# An antibody Fv against an Enterococcus KTSC domain-containing protein

The target, a KTSC domain-containing protein from Enterococcus: MRMTPVKSSFLSAFGYDRDSKELCVVFPSGAYTHSGVPQNIYEGLSTAQSKDFFYRRHIAQYPIRKEN

The starting Fv, numbered sequentially along each chain: VH: QVQLVQSEAEVKKPGSSVKVSCKASGGTFSSNIVSWVRQAPGQGLEWMGGIFALFGDANYAQKFQGRVTITADKSTSTAYMELSSLRSEDTAVYYCARESDDLSESSLLTLAYWGQGTLVTVSS VL: DIQMTQSPSSLSASVGDRVTITCRASQSINNNLNWYQQKPGKAPKLLIYAASNLQSGVPSRFSGSGSGTDFTLTISSLQPEDFATYYCQQSKTFPLTFGQGTKVEIK

Backbone model:
């Protein structure tokens, strides 16, 4: 999965796998993976002016696991 | 409905620390940002910082960087603000505040819910 | 940081008056501007969000307008319970910042 760096208040990187529908996000506390994320939601994050706010509003609700 | 209940008023000596609690009930705690705002006597409102409770990540105003620590306990829906190296100018009412549960872009980071405030008095 | 400047710092008015308070941001905040009312000894209360949206339960005599850098709170007919201090706040980016406040007093 290719990770895209982000300059924002909390989110520092994200990446998406179209086949598995998994979105990985990196925060100061660690890396997390959301499942079942539609491609249009990933595209919304990619183009969002505020990626922190987009994440909280549209992505945080998807099932999640913390990466080791 | 969302309610924010803060810990009781405190009197502290200079050089000490204070930790104020903010217990949330109703609504969703983890996906929201809880902010801390203070108001010195006769003065305006000053944002100190906020925490994304889901992961425990906090952002601080530069003025307080290094002296303030904001934490959250998801299991009790409680946020905490700890201010160290207290000085007389830290005498203020400290509020916790939280954005609306309305998930529209127009309501992001609005401070829709406020705690009752906690007076911290710093005197010798 | 985005600086918020309110004008006037205080004003005196009579019941029934139309009151106008202005807020200026040091850079564009689009419509990310909120207004609060605070009475002595009480927590602030949200009145207006996103420049012009009335918060639920707030009387229709309150209205907000503006975008970019210049914003206005209007009270169309001042009531006895409206004597308070009013704050604007930008919600575009961290750190969140407030105007210095406008005290509305009885004439």
């Amino acid at each position: 999965m290719r990770m895209t760096p982000v300059k924002s208040s909390f989110l520092s990187a994200f990446g998406y796998d179209r086949d598995s529908k998994e979105l990985c996000v990196v925060f100061p506390s660690g890396a997390y993976t959301h499942s079942g994320v539609p491609q249009n939601i990933y595209e919304g994050l990619s183009t969002a002016q505020s990626k922190d706010f987009f994440y909280r509003r549209h992505i945080a609700q998807y099932p999640i696991r913390k990466e080791n | 409905q969302v309610q924010l209940v803060q810990s009781e008023a405190e009197v502290k000596k200079p050089g000490s620390s204070v930790k104020v609690s903010c217990k949330a009930s109703g609504g969703t705690f983890s996906s929201n940002i809880v902010s801390w705002v203070r108001q010195a006597p006769g003065q305006g409102l000053e944002w100190m910082g906020g925490i994304f409770a889901l992961f425990g990540d906090a952002n601080y105003a530069q003025k307080f960087q290094g002296r303030v620590t904001i934490t959250a306990d998801k299991s009790t829906s409680t946020a905490y603000m700890e201010l160290s190296s207290l000085r007389s100018e830290d005498t203020a009412v400290y509020y916790c505040a939280r954005e609306s549960d309305d998930l529209s872009e127009s309501s992001l980071l609005t401070l829709a819910y406020w705690g009752q405030g906690t007076l911290v008095t710093v005197s010798s | 940081d985005i600086q918020m400047t309110q004008s006037p710092s205080s004003l005196s008015a009579s019941v029934g008056d139309r009151v106008t308070i202005t807020c200026r941001a040091s850079q564009s905040i689009n419509n990310n501007l909120n207004w609060y009312q605070q009475k002595p000894g009480k927590a602030p209360k949200l009145l207006i969000y996103a420049a012009s949206n009335l918060q639920s339960g707030v009387p229709s005599r309150f209205s907000g307008s503006g975008s970019g850098t210049d914003f206005t709170l209007t009270i169309s007919s001042l009531q006895p319970e409206d004597f308070a201090t009013y704050y604007c706040q930008q919600s575009k980016t961290f750190p969140l910042t407030f105007g210095q406040g406008t005290k509305v007093e009885i004439k």

All structures and effects described here are predictions from a structural model, plausible but never verified by measurement.

## Contacts with target Phe10 and Arg56

The first candidate made the light-chain change Phe94Ile in CDR-L3, where the phenylalanine packed against target Ser9 and Phe10. This was predicted to be an affinity-reducing change, and the starting design remained the incumbent. No reliable pose emerged, but a smaller, branched side chain probably covered target Phe10 less well than a flat ring.

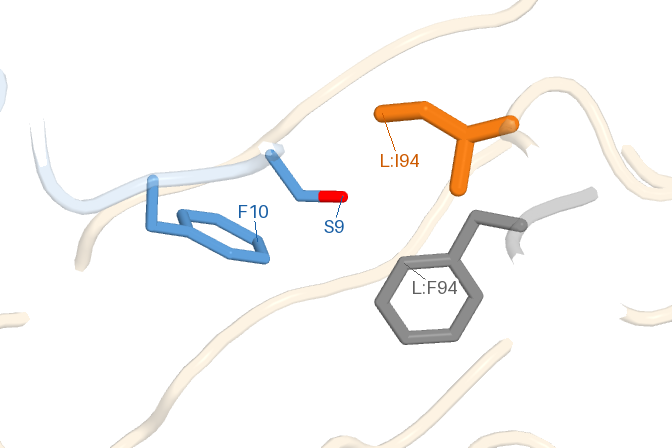
Light-chain Phe94Ile beside target Ser9 and Phe10, with the old side chain in gray, the new one in orange and target residues in blue. In every panel, a dashed line is a polar contact in that particular model; the description keeps to bonds found in a majority of the models.

Next came heavy-chain Glu99Asp with light-chain Asn30Tyr. The glutamate, in CDR-H3, formed a salt bridge with target Arg56, while the asparagine had no stable contact. The candidate was expected to hold the target more loosely than the incumbent and was dropped. Its pose was uncertain. Aspartate may have been too short for the bridge, although the tyrosine could also have contributed.

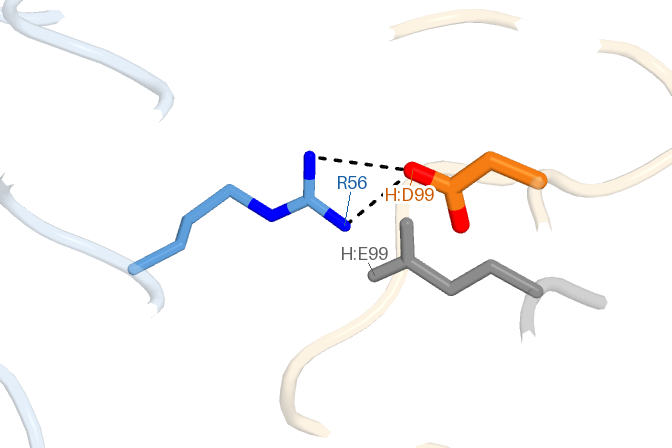
Heavy-chain Glu99Asp near target Arg56.

Heavy-chain Phe52Tyr/Leu54Tyr altered CDR-H2. Phe52 lay against target Phe10, Phe27, Tyr55 and Arg56, whereas Leu54 only grazed target Tyr55 and Ala60. The predicted consequence for complex formation was essentially nil, and the incumbent stayed. Tyr52 kept only the contacts with target Phe10 and Arg56, while Tyr54 packed on target Ala60 and hydrogen-bonded to its backbone. A loss at one position may have offset a gain at the other.

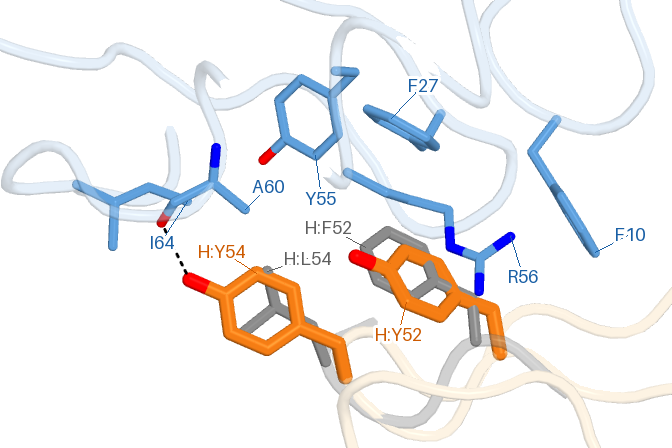
Heavy-chain Phe52Tyr/Leu54Tyr among target Phe10, Phe27, Tyr55, Arg56, Ala60 and Ile64.

Heavy-chain Ser31Asn replaced a CDR-H1 serine that brushed target Arg56. This candidate was predicted to outbind the incumbent and took its place. Asn31 packed against the arginine and made hydrogen bonds to it, one through its own backbone and one to the target's. The longer amide side chain probably bridged a gap that serine could not.

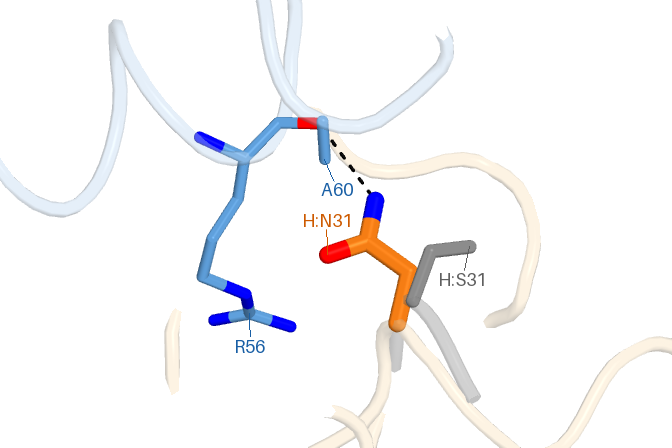
Heavy-chain Ser31Asn beside target Arg56 and Ala60.

Heavy-chain Phe52Asp/Glu105Gly replaced the ring nestled among target Phe10, Phe27, Tyr55 and Arg56, along with a CDR-H3 glutamate resting on target Phe53. The pair was computed to reduce affinity sharply and was discarded. The model could not place the complex with confidence. Burying a charge among aromatic rings is costly, and glycine offers no side chain for packing, so either change could have been responsible.

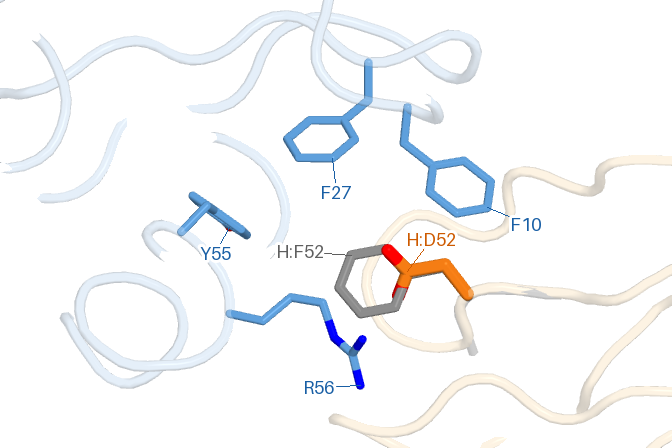
Heavy-chain Phe52Asp, laid onto the earlier design's pose, with target Phe10, Phe27, Tyr55 and Arg56.

## Along the target helix from Phe53 to His58

Heavy-chain Leu54Lys/Leu103Asp changed two leucines, the first lightly touching target Tyr55 and Ala60, the second packed against target Arg56 from CDR-H3. The candidate was predicted to grip the target far more tightly and became the incumbent. Lys54 packed on target Ala60 and hydrogen-bonded to its backbone, while Asp103 merely skimmed target Phe53, Arg57 and His58.

The wider difference lay elsewhere in the heavy chain. Asn31 gave up target Arg56 for a backbone hydrogen bond to target Arg57, Asn32 also bonded to that arginine, and Glu99 now formed salt bridges with both. This network probably underlay the gain. Swapping a greasy side chain for an acid near the basic helix may have encouraged it, but neither change was tested alone.

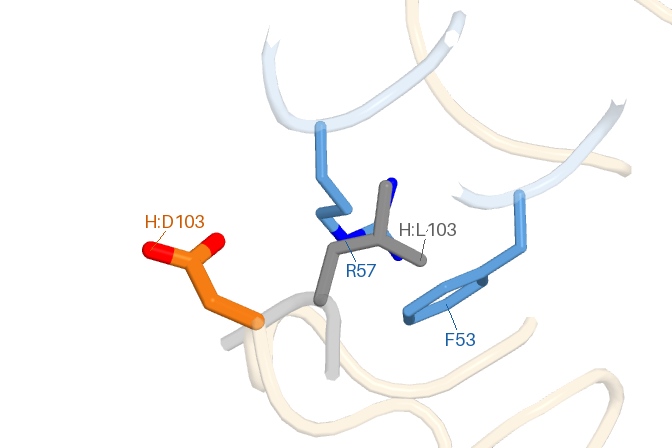
Heavy-chain Leu103Asp near target Phe53 and Arg57, with the old binder laid onto the new pose.

Heavy-chain Asn31Trp/Ala58Arg enlarged the residue whose backbone bonded to target Arg57 and a CDR-H2 alanine at the edge of target Phe10. The predicted consequence for complex formation was a large loss, so the pair was rejected. No dependable pose was found, and crowding at either site remained a possible cause.

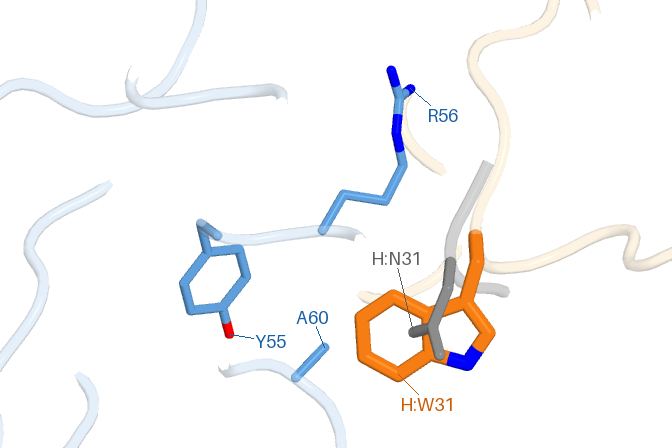
Heavy-chain Asn31Trp near target Tyr55, Arg56 and Ala60.

Heavy-chain Asn31Asp/Asp103Gly changed the same asparagine and the aspartate that skimmed target Phe53, Arg57 and His58. The candidate was expected to underperform the incumbent badly and was set aside. Asp31 kept the backbone bond, added a salt bridge to target Arg57 and hydrogen-bonded to target His58, while Gly103 only grazed target Phe53. These attractive contacts did not explain the loss. The binder had adopted a different pose, perhaps because glycine loosened CDR-H3 or because the negative charge had moved.

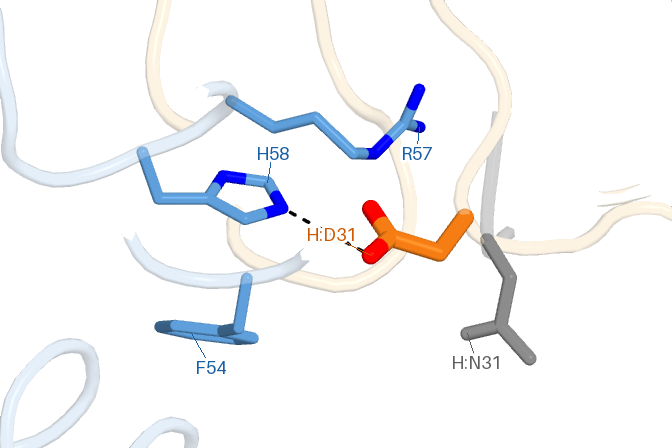
Heavy-chain Asn31Asp with target Phe54, Arg57 and His58, the old binder laid onto the new pose.

Heavy-chain Ile33Val/Glu99Leu altered a CDR-H1 isoleucine packed on target Phe10 and Arg56, and the glutamate that bridged target Arg56 and Arg57. In the model this was a strongly affinity-reducing combination, and it was not kept. The pose was unresolved. Leucine cannot balance the arginines' charge, a likely cause, though the shorter valine may have shared the blame.

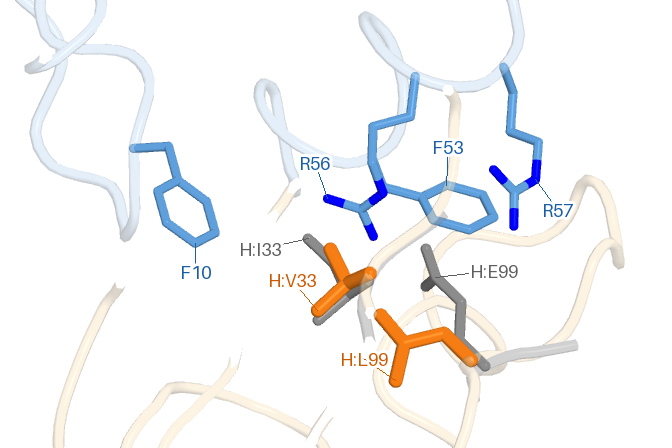
Heavy-chain Ile33Val/Glu99Leu, laid onto the earlier design's pose, with target Phe10, Phe53, Arg56 and Arg57.

Heavy-chain Asp102Ile/Asp103Tyr removed two acids from CDR-H3. Asp102 bonded through its backbone to target Arg57, and Asp103 lay at the fringe of target Phe53, Arg57 and His58. The candidate was predicted to hold on much more loosely, leaving the incumbent in place. Ile102 kept the backbone bond and packed on target Phe53 and Arg56, while Tyr103 scarcely reached target Phe53. However, heavy-chain Asn31, Asn32 and Glu99 all lost target Arg57, and the added packing apparently could not compensate.

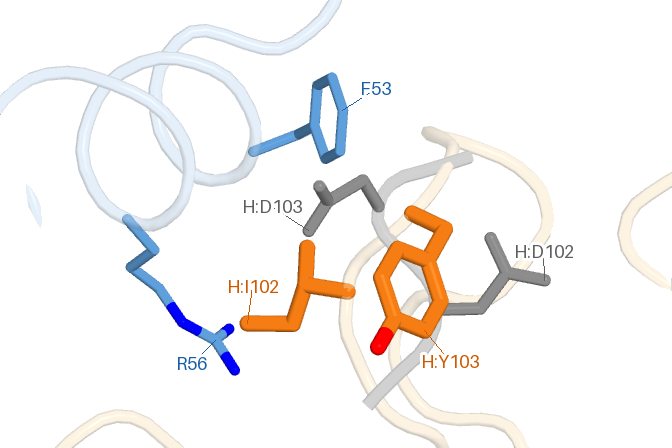
Heavy-chain Asp102Ile/Asp103Tyr near target Phe53 and Arg56, with the old binder laid onto the new pose.

## The target loops and the adjoining helix

Heavy-chain Asn59Lys came with light-chain Asn32Tyr. The first asparagine, in CDR-H2, rested on target Phe10, and the second, in CDR-L1, had no lasting contact. The predicted consequence for complex formation was a gain, making this candidate the incumbent. Lys59 kept the packing and added a hydrogen bond to the backbone of target Ser9. Light-chain Tyr32 packed against target Gln49 and hydrogen-bonded to it. The longer side chains seemed to extend the interface on two sides, though their separate contributions were unknown.

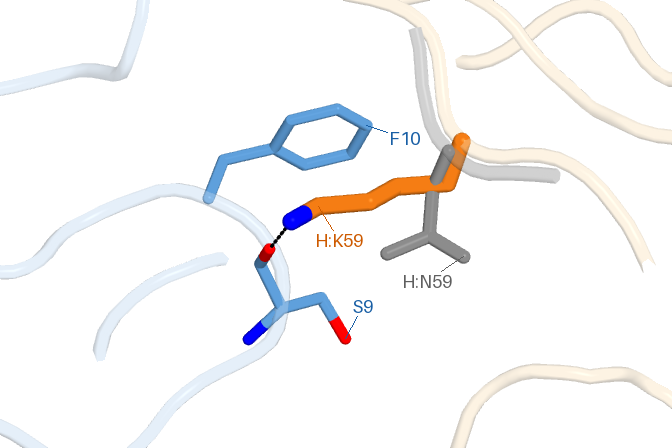
Heavy-chain Asn59Lys beside target Ser9 and Phe10.

Heavy-chain Ile33Val/Ser100Asp changed the isoleucine spanning target Phe10 and Arg56, and a CDR-H3 serine whose backbone bonded to target Arg57. The candidate was computed to fall far short of the incumbent and was dropped. Val33 reached only target Phe10, and Asp100 made no stable contact. Heavy-chain Asn31, Asn32 and Glu99 let go of target Arg57, with Asn31 returning to target Arg56. The collapse of this network was the likely cause, and it suggested that extra negative charge was not sufficient in itself.

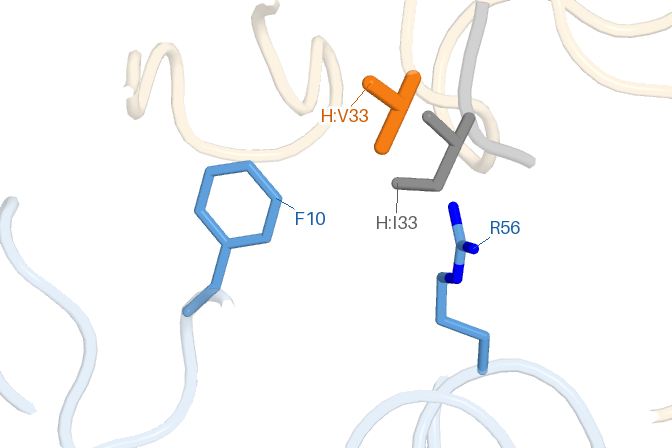
Heavy-chain Ile33Val beside target Phe10 and Arg56.

Heavy-chain Asn31Pro/Ala58Leu revisited the backbone partner of target Arg57 and the alanine bordering target Phe10. This was predicted to be a severely affinity-reducing pair, and the incumbent stood. No trustworthy pose resulted. Proline may have distorted CDR-H1, or leucine may have been too bulky for the alanine's place.

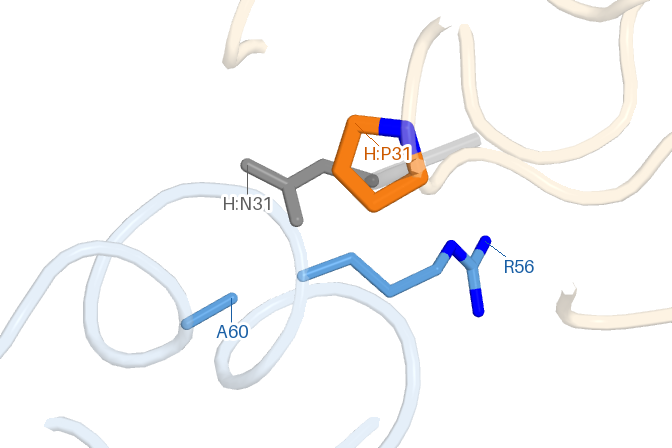
Heavy-chain Asn31Pro, laid onto the earlier design's pose, near target Arg56 and Ala60.

Heavy-chain Ile33Arg, made alone, replaced the side chain packed on target Phe10 and Arg56. The candidate was expected to hold the target far more weakly and was discarded. The pose was again uncertain, but a long, positive side chain would probably both crowd this site and repel target Arg56. Together with the two valine candidates, this pointed to a site closely matched to isoleucine.

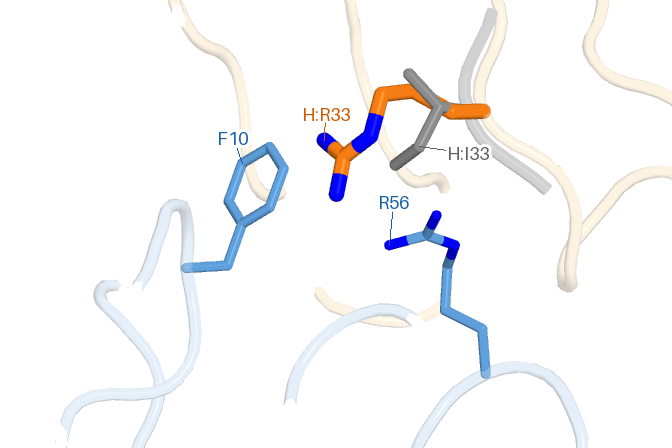
Heavy-chain Ile33Arg, laid onto the earlier design's pose, with target Phe10 and Arg56.

In heavy-chain Asp57Ser/Leu109Glu, the original CDR-H2 aspartate packed on target Phe10, Pro28 and Ser29 and hydrogen-bonded to the side chain and backbone of that serine. The CDR-H3 leucine just brushed target Arg56. The modelled consequence for complex formation was a large loss, and neither change was retained. Ser57 preserved the hydrogen bonds but packed only on target Pro28. Glu109 formed a salt bridge with target Arg56, yet sat close to target Asp52. Repulsion, reduced packing or both apparently outweighed the bridge and the new contacts from heavy-chain Phe55 to target Ser29 and heavy-chain Lys59 to target Ser9.

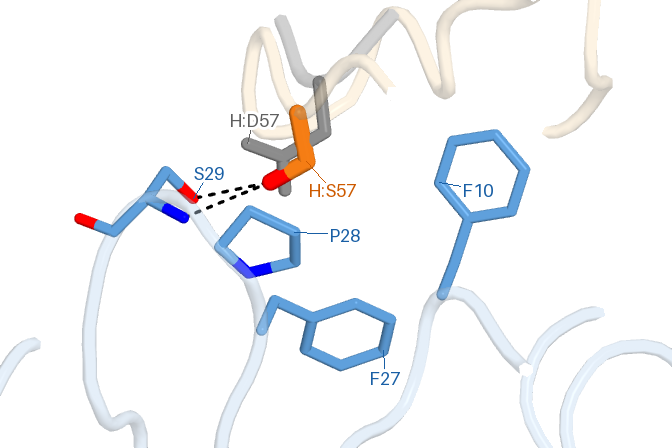
Heavy-chain Asp57Ser among target Phe10, Phe27, Pro28 and Ser29.

Heavy-chain Asp57Thr/Ser104Gln changed the same aspartate and a CDR-H3 serine in glancing contact with target Phe53. The candidate was predicted to underperform the incumbent by a wide margin and was rejected. With no reliable pose, the cause was unclear. Threonine, like serine, may have lacked the shape and charge that suited aspartate to the loop around target Ser29.

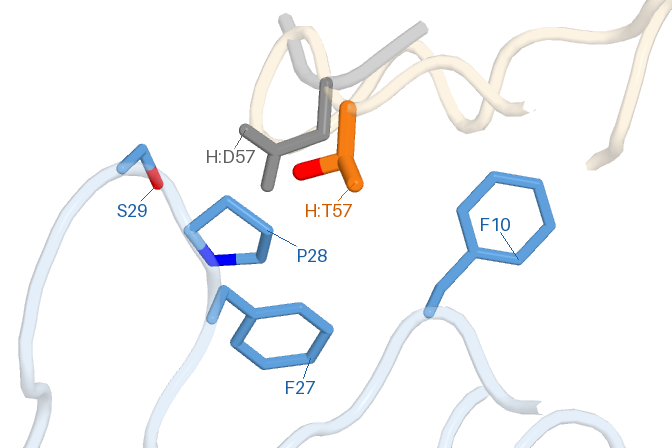
Heavy-chain Asp57Thr among target Phe10, Phe27, Pro28 and Ser29.

## The interface as a whole

The best design carried heavy-chain Ser31Asn/Leu54Lys/Asn59Lys/Leu103Asp and light-chain Asn32Tyr. It was predicted to bind far better than the starting design, with a confidently modelled interface.

Its sequence: VH: QVQLVQSEAEVKKPGSSVKVSCKASGGTFSNNIVSWVRQAPGQGLEWMGGIFAKFGDAKYAQKFQGRVTITADKSTSTAYMELSSLRSEDTAVYYCARESDDDSESSLLTLAYWGQGTLVTVSS VL: DIQMTQSPSSLSASVGDRVTITCRASQSINNYLNWYQQKPGKAPKLLIYAASNLQSGVPSRFSGSGSGTDFTLTISSLQPEDFATYYCQQSKTFPLTFGQGTKVEIK

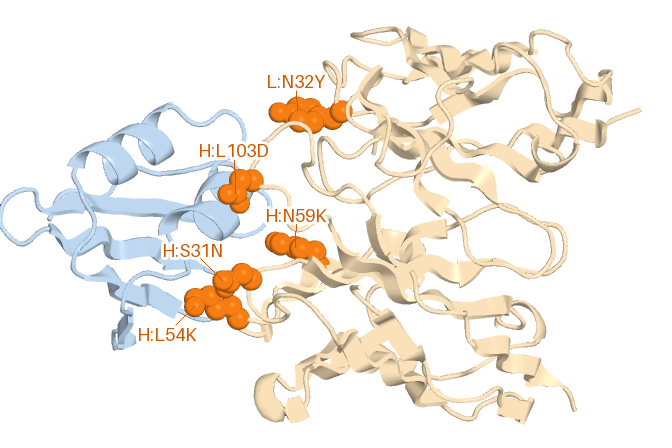
The whole final complex, with the target in pale blue, the binder in pale orange and side chains that differ from the start as orange spheres.

The predictions favored a nonpolar core against the target's aromatic surface. Heavy-chain Ile33 and Phe52 and light-chain Phe94 enclosed target Phe10. Heavy-chain Phe55, never varied, covered target Phe27, Tyr32, Tyr55 and Ile64, while heavy-chain Glu105 and Leu108 lay on target Ser50 and Phe53.

Beside that core, they favored precisely placed polar partners for the target's arginines. Heavy-chain Glu99 bridged Arg56 and Arg57, and the latter was also held by heavy-chain Asn32 and the backbones of Asn31, Ser100 and Asp102, with Asp103 nearby. At the margins, they favored heavy-chain Asp57 against target Ser29 and long hydrogen-bond donors: heavy-chain Lys54 to target Ala60, heavy-chain Lys59 to target Ser9 and light-chain Tyr32 to target Gln49.

The clearest changes to avoid, each tested alone, were arginine at heavy-chain position 33 and isoleucine at light-chain position 94. On the weaker evidence of paired changes, the predictions also disfavored charge at heavy-chain position 52, bulk at heavy-chain position 58, an acid beside target Asp52, and any new contact that came at the expense of the network around target Arg57.